Client: A tyrosine on a helix of ORF184, the target, lies against a phenylalanine and another tyrosine from my 66-residue minibinder. I'd like to understand the interface around it.

Target sequence: MTKFEEKKKEAYEKASIKHFGNADGSRAMRYLLNELENAGLLKEQQALPVVPEFVGKWLDSNNLASLLDEWYCHHEDMSSHIREYFERLPYKGPNNLSEMENNIVTFITRAKLGGYKLEKPQLLYIALPKVYGLSDSTFVSKVESGIISEFTKGKDYALKLTEQEIKSIDERYWQFAVPVEDGE

Starting design: SPFPGLSRKERRRAEKEIMLEFISLLEELTREAKSQSNSPEEKQALTEKTAEAVKELFREYREATQ

Predicted complex (target, then binder):
Amino acid sequence: MTKFEEKKKEAYEKASIKHFGNADGSRAMRYLLNELENAGLLKEQQALPVVPEFVGKWLDSNNLASLLDEWYCHHEDMSSHIREYFERLPYKGPNNLSEMENNIVTFITRAKLGGYKLEKPQLLYIALPKVYGLSDSTFVSKVESGIISEFTKGKDYALKLTEQEIKSIDERYWQFAVPVEDGE
Amino acid sequence: SPFPGLSRKERRRAEKEIMLEFISLLEELTREAKSQSNSPEEKQALTEKTAEAVKELFREYREATQ
Repeated sequence: MTKFEEKKKEAYEKASIKHFGNADGSRAMRYLLNELENAGLLKEQQALPVVPEFVGKWLDSNNLASLLDEWYCHHEDMSSHIREYFERLPYKGPNNLSEMENNIVTFITRAKLGGYKLEKPQLLYIALPKVYGLSDSTFVSKVESGIISEFTKGKDYALKLTEQEIKSIDERYWQFAVPVEDGE
Repeated sequence: SPFPGLSRKERRRAEKEIMLEFISLLEELTREAKSQSNSPEEKQALTEKTAEAVKELFREYREATQ
């Protein structure tokens, strides 16, 4: 008997004992174990989910059962950032509660077991408004101790900052943010 | 009900513990099967099958604790 077959038998026995004879739980376990043994050659490819860094840290913080327990059963004790992320994630209009929960459970399981990619934050320049008659834009090139200390003409030496970094200097600079284009 | 003599709260907790035990076993078995595979397609198929099984475990839990 292979190591895999030994683990499968052990898992089935544990599940049967823990279920107090509930055949529905045992049916789901037997379904998965049979699929794992036969290793479905389903070639439907799923792109890795792209998640913010705080979601990635949460996914790495515990095993799958603990993450699902926290999300489904203890969401009042959960970080508000994580709770709000999942409250927004399935929304594309009216959904029934069961289908929304199914989508989130599937998302967490795929990301935990299959992996994920981190969202790259959009980078932006801080561009001064063009003055009448000037042909080139002036950009912030240096910040020291939260204060803009240098400017440059053109983008070659301009700082590339996140929205959060720009607003941390002064929220009013956000109106001057210009996205960095791909290929930089 | 598979849990005679338990209160509604006690039954819900027992059903949750059973579900979480199955999920823990599924994760262990899935990672072991993936470690024995050299095929990215097979590894992805194992992940997808586990996600379907976890979804079904939640469906059973919801039904058992309605």

Consultant: That is the target's Tyr72, part of a largely helical site facing the binder's two helices. All structures and binding effects here, however plausible, are predicted rather than measured.

Client: Take each candidate against the working design, the best so far. What does Q44M/L57I do?

Consultant: It is expected to hurt. On the binder's second helix, Met44 keeps the contact with target Gln45 and adds Gln46, while Ile57 meets target Leu32, where Leu57 only grazed Ala28. The added contacts don't explain the setback.

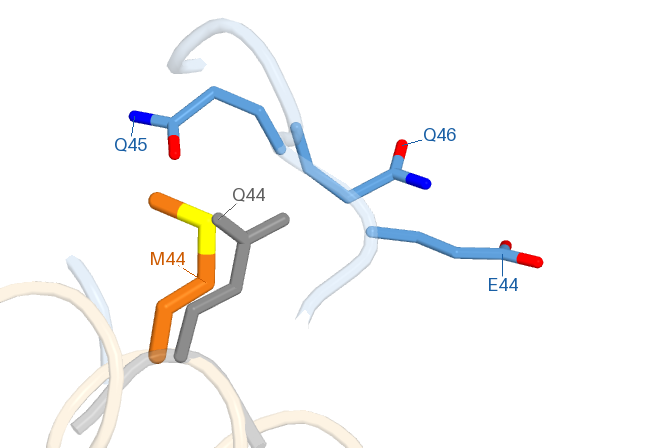
Q44M beside target Glu44, Gln45 and Gln46, with the old side chain gray, the new one orange and target residues blue. Each close-up shows one of several predicted models, with close polar atoms joined by dashes; a bond that most other predictions lack is treated as absent in the text.

Client: And L29I/E32P, in the first helix?

Consultant: That pair is computed to be strongly unfavorable, and no reliable complex emerges. Binder Leu29 rested against target Lys7 and Lys8, while Glu32 was peripheral. Proline lacks the backbone NH that a helix uses for hydrogen bonding, so it is the likelier culprit, though isoleucine may contribute.

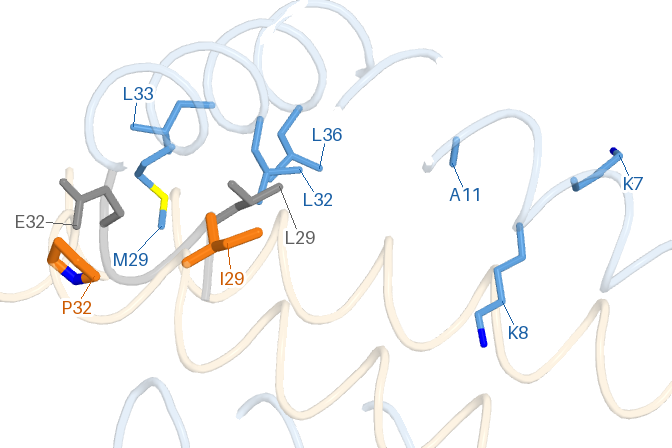
L29I/E32P with target residues including Lys7, Lys8 and Leu32.

Client: What about E15D/F58L?

Consultant: Expect it to hurt badly; the binder's placement becomes uncertain. Its Glu15 hardly reached the target, but Phe58 sat among target Leu68, Tyr72 and Val105. Leucine may underfill that hydrophobic patch, and aspartate is a poor helix former, so either could matter.

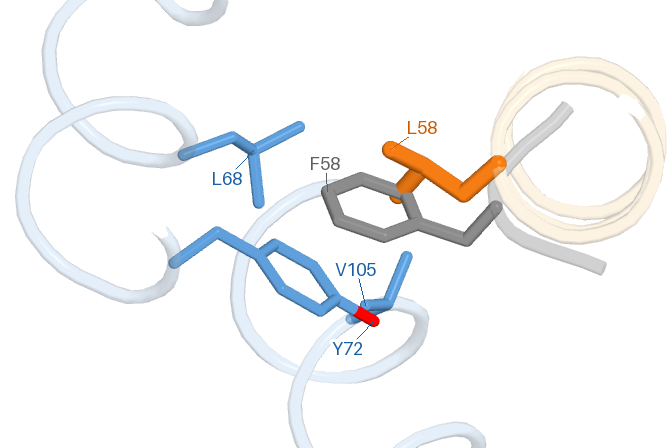
F58L with target Leu68, Tyr72 and Val105.

Client: How does E15T/R62W fare?

Consultant: It is computed to be very unfavorable, without a dependable binding arrangement. Binder Arg62, late in the second helix, made a salt bridge to target Glu101 and a hydrogen bond to Asn102. Tryptophan cannot supply that charge, a plausible cause, although Thr15 isn't tested separately.

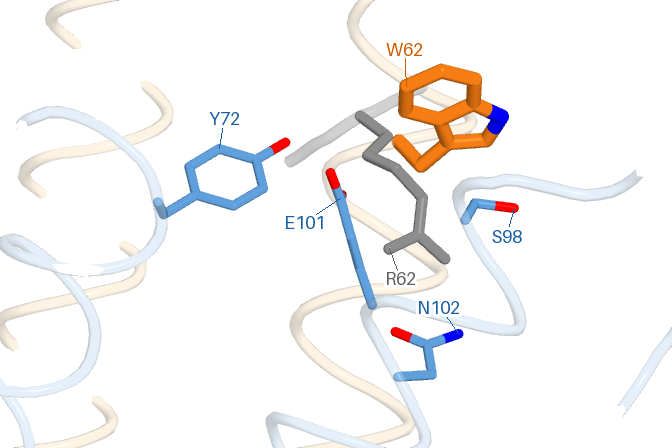
R62W with target Tyr72, Ser98, Glu101 and Asn102.

Client: Then K49T/A51Q?

Consultant: These substitutions are expected to hurt considerably, and the predicted complex is too uncertain to read. Binder Lys49 paired with target Glu35, and Ala51 lay against target Thr109. Threonine gives up the charge, while glutamine may be too long for a close approach between helices.

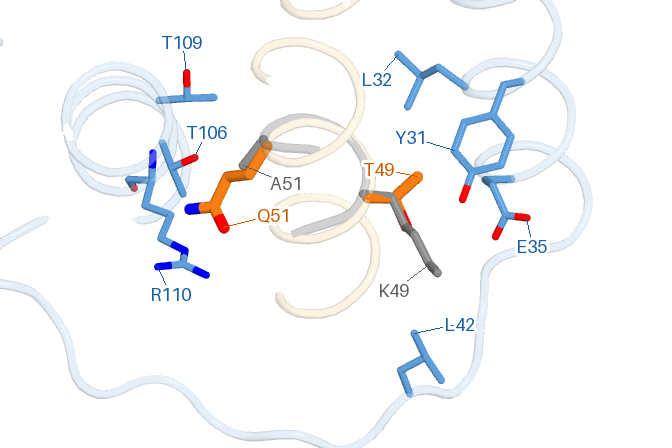
K49T/A51Q with target residues including Glu35, Thr106 and Thr109.

Client: What happens with K16R/E41L?

Consultant: This is computed to be favorable. In the first helix, Arg16 preserves lysine's salt bridge to target Asp69 and contact with Cys73, and its guanidinium adds a hydrogen bond to His74. In the second, Leu41 leans on target Glu44 and Gln45, whereas Glu41 merely brushed Leu42. Either could be responsible, and both enter the working design.

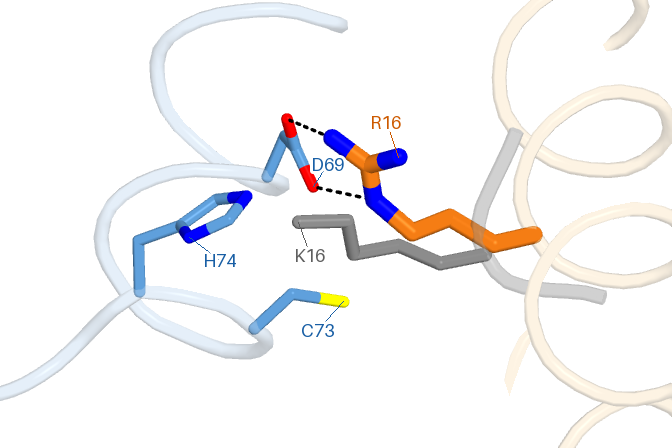
K16R with target Asp69, Cys73 and His74.

Client: And R62Y on its own?

Consultant: A large unfavorable effect is computed. Binder Arg62 engaged target Tyr72, Glu101 and Asn102; tyrosine touches only Ser98. The binder shifts, and its Val54 leaves target Val105. Together with the tryptophan candidate, this suggests the position needs arginine's charge and hydrogen bonding more than aromatic bulk.

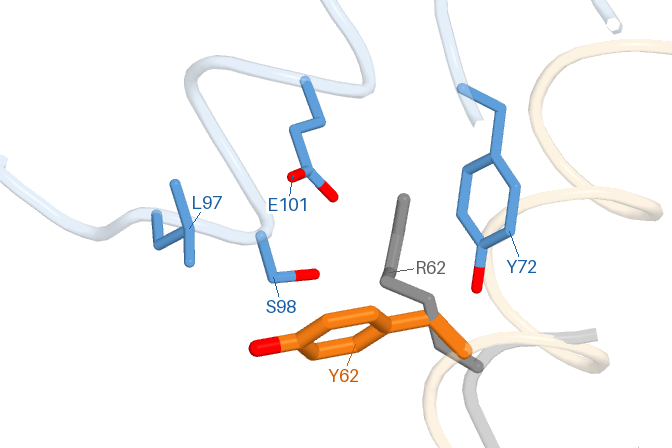
R62Y with target Tyr72, Leu97, Ser98 and Glu101.

Client: How about F22L/K34E?

Consultant: The computed effect is about neutral, so the working design stays. Binder residue 22 trades target Ala11 for Lys8 and Tyr12. Glu34 loses lysine's hydrogen bond to the backbone of target Leu113, while binder Arg31 gains contact with that leucine. These changes may offset each other.

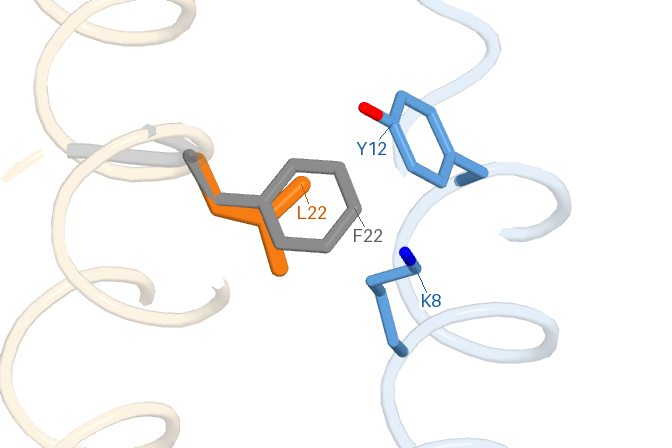
F22L with target Lys8 and Tyr12.

Client: What do you make of I18D/T47W?

Consultant: It is expected to hurt severely, leaving no trustworthy placement. Binder Ile18 has no consistent partner in the working design, but Thr47 nestles against target Arg110, Leu113 and Gly114. Tryptophan probably crowds that spot, though aspartate could also weaken the first helix.

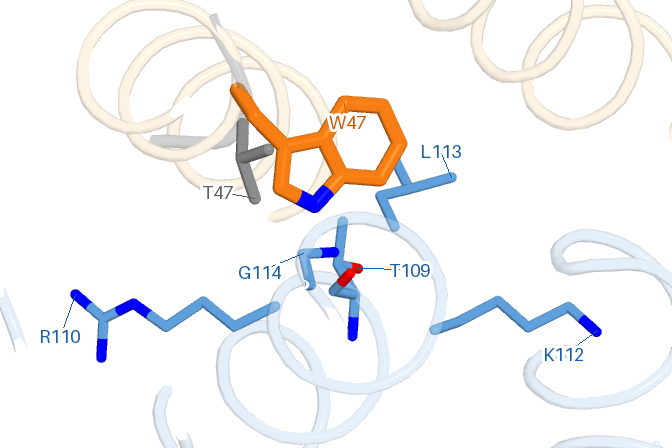
T47W with target residues including Arg110, Leu113 and Gly114.

Client: And A51K/E52F?

Consultant: This is computed to be highly unfavorable, with the binding geometry unresolved. Binder Glu52 had no lasting target contact, while Ala51 faced target Thr109. Lysine may be too long there, like glutamine, and would bring positive charge near target Arg110. Phenylalanine's share is unknown.

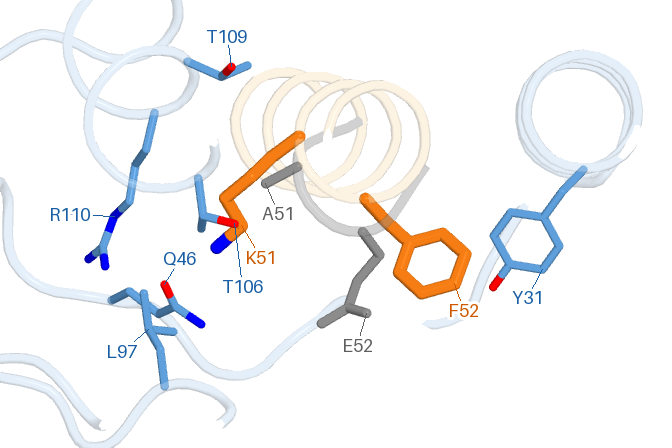
A51K/E52F with target residues including Thr106, Thr109 and Arg110.

Client: What about E15A/A51V?

Consultant: The pair is expected to help, and both are carried forward. Binder Val51 extends alanine's contact with target Thr109 to Thr106 and Arg110. A compact hydrophobic side chain seems to fill space where longer polar ones may not fit. Binder residue 15 stays clear of the target, but alanine could stabilize its helix, so valine can't take sole credit.

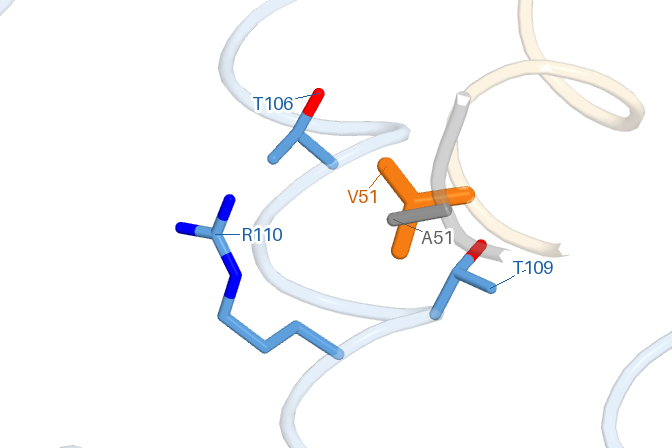
A51V with target Thr106, Thr109 and Arg110.

Client: How does L41A/Q44S compare?

Consultant: It is expected to hurt a great deal. Binder Ala41 touches target Leu42 in place of Glu44 and Gln45. Ser44 retains glutamine's hydrogen bond to the backbone of target Gln46 but loses its packing against Gln45 and Gln46. Shortening both side chains probably leaves this target loop poorly covered.

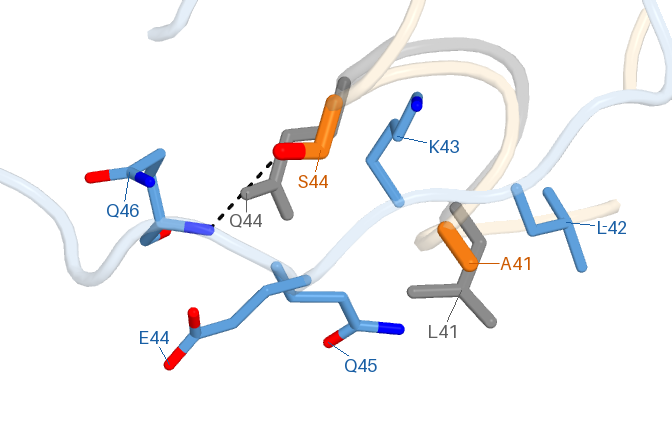
L41A/Q44S beside the target stretch from Leu42 to Gln46.

Client: And L41M alone?

Consultant: That is computed to be unfavorable. Methionine moves to target Leu42 and Lys43, abandoning Glu44 and Gln45, and binder Glu21 and Leu25 lose contacts farther away. Hydrophobicity alone seems insufficient here; leucine's branched shape may fit better.

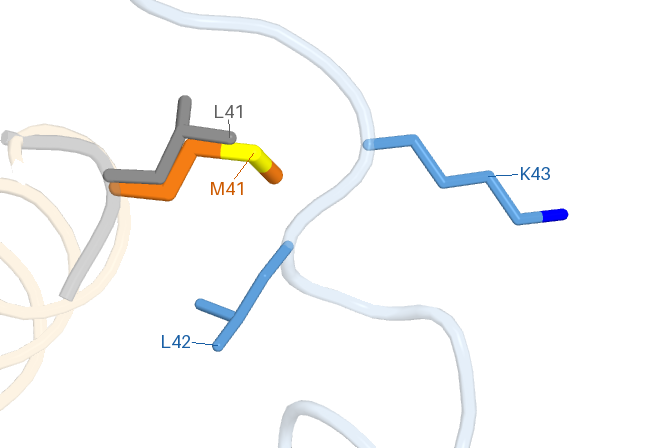
L41M with target Leu42 and Lys43.

Client: What of L41Q/T47V?

Consultant: It is expected to make little difference, and isn't kept. Binder Gln41 also leaves target Glu44 and Gln45 for Leu42. Val47, similar in shape to threonine, touches target Arg110 and Gly114 as well as Leu113. Valine might compensate for losing leucine, or glutamine might simply be tolerated.

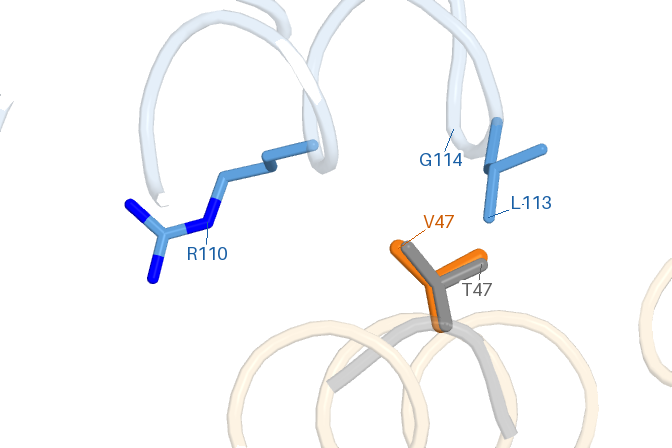
T47V with target Arg110, Leu113 and Gly114.

Client: And P2Q, in the binder's opening loop?

Consultant: The computed result is essentially unchanged. Proline had no regular partner, while glutamine rests against target His19 and hydrogen-bonds to its backbone. A bond from a flexible tail may barely repay the cost of holding it still. Proline stays.

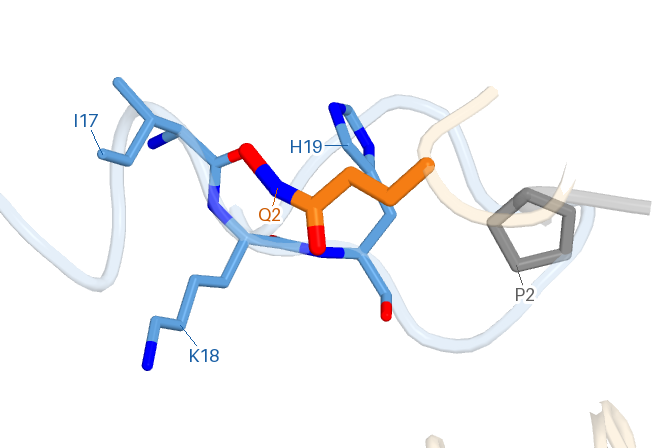
P2Q with target Ile17, Lys18 and His19.

Client: What does E27Y/R31E do?

Consultant: It is expected to hurt. Binder Tyr27 still lies against target Leu64 and Leu113 but loses glutamate's hydrogen bond to the Leu64 backbone. Binder Glu31 touches Leu113 and gives up arginine's bond to the backbone of target Lys112. Those bonds seem to outweigh any relief from removing a positive charge near that lysine.

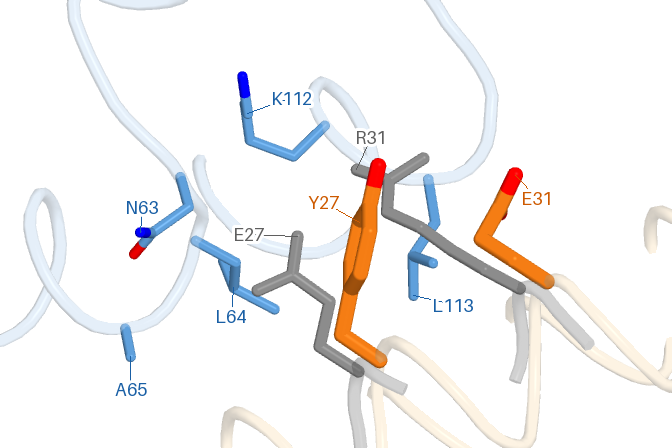
E27Y/R31E with target residues including Leu64, Lys112 and Leu113.

Client: And K55L?

Consultant: This substitution is computed to be favorable and joins the working design. Binder Leu55 keeps lysine's contact with target Asn102 and adds Val105, plausibly extending the hydrophobic patch around binder Phe58. Binder Arg62 also gains a hydrogen bond to target Tyr72 and contact with Ser98. Some contacts elsewhere disappear, including that of binder Lys49 with target Glu35.

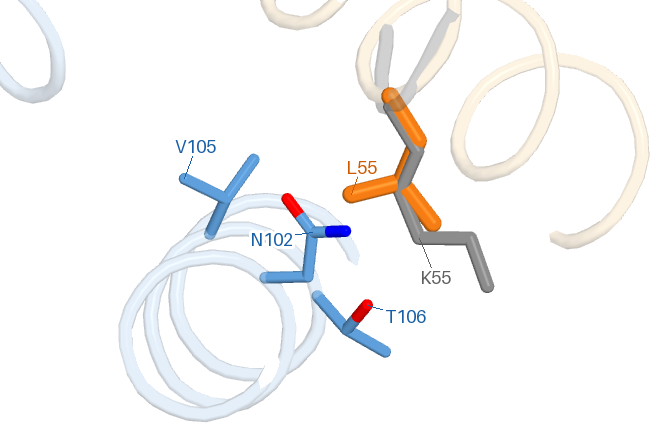
K55L with target Asn102, Val105 and Thr106.

Client: Which design is best overall?

Consultant: The one carrying E15A/K16R/E41L/A51V/K55L, which is predicted to bind far better than the start, with a confidently modelled interface.

Final design: SPFPGLSRKERRRAAREIMLEFISLLEELTREAKSQSNSPLEKQALTEKTVEAVLELFREYREATQ

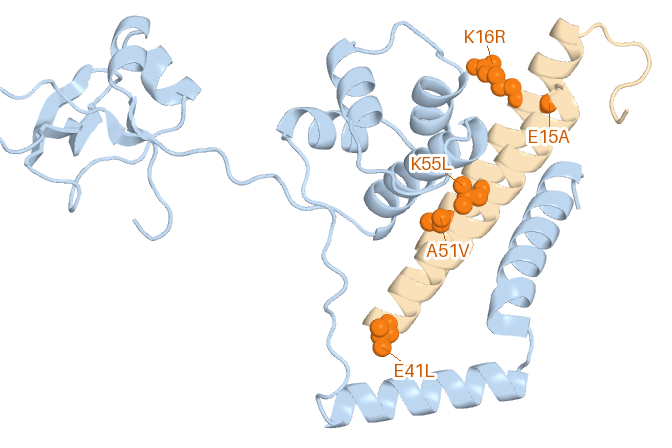
The whole final complex, with the target pale blue, the binder pale orange and side chains that differ from the start as orange spheres.

Client: So what does this target want from a binder?

Consultant: The predictions favor a hydrophobic center with polar anchors around it. On the binder's second helix, that means compact Val51 against target Thr106 and Thr109, Leu55 against Val105, Phe58 among Leu68, Tyr72 and Val105, and Tyr61 beside Tyr72. On the first, Leu20 and Ile23 cover the target helix bearing Ala65, though neither was varied.

For anchors, they favor binder Arg62 at target Glu101 and Asn102, Arg16 at Asp69, and Glu27 and Arg31 bonding to the backbone of Leu64 and Lys112. At the edge, they lean toward keeping binder Leu41 and Gln44, and a small residue at 47.

They disfavor tyrosine at binder position 62 and methionine at 41, each tested alone. Paired substitutions also caution against long side chains at 51, tryptophan at 47 or 62, shrinking Phe58 and proline within the first helix.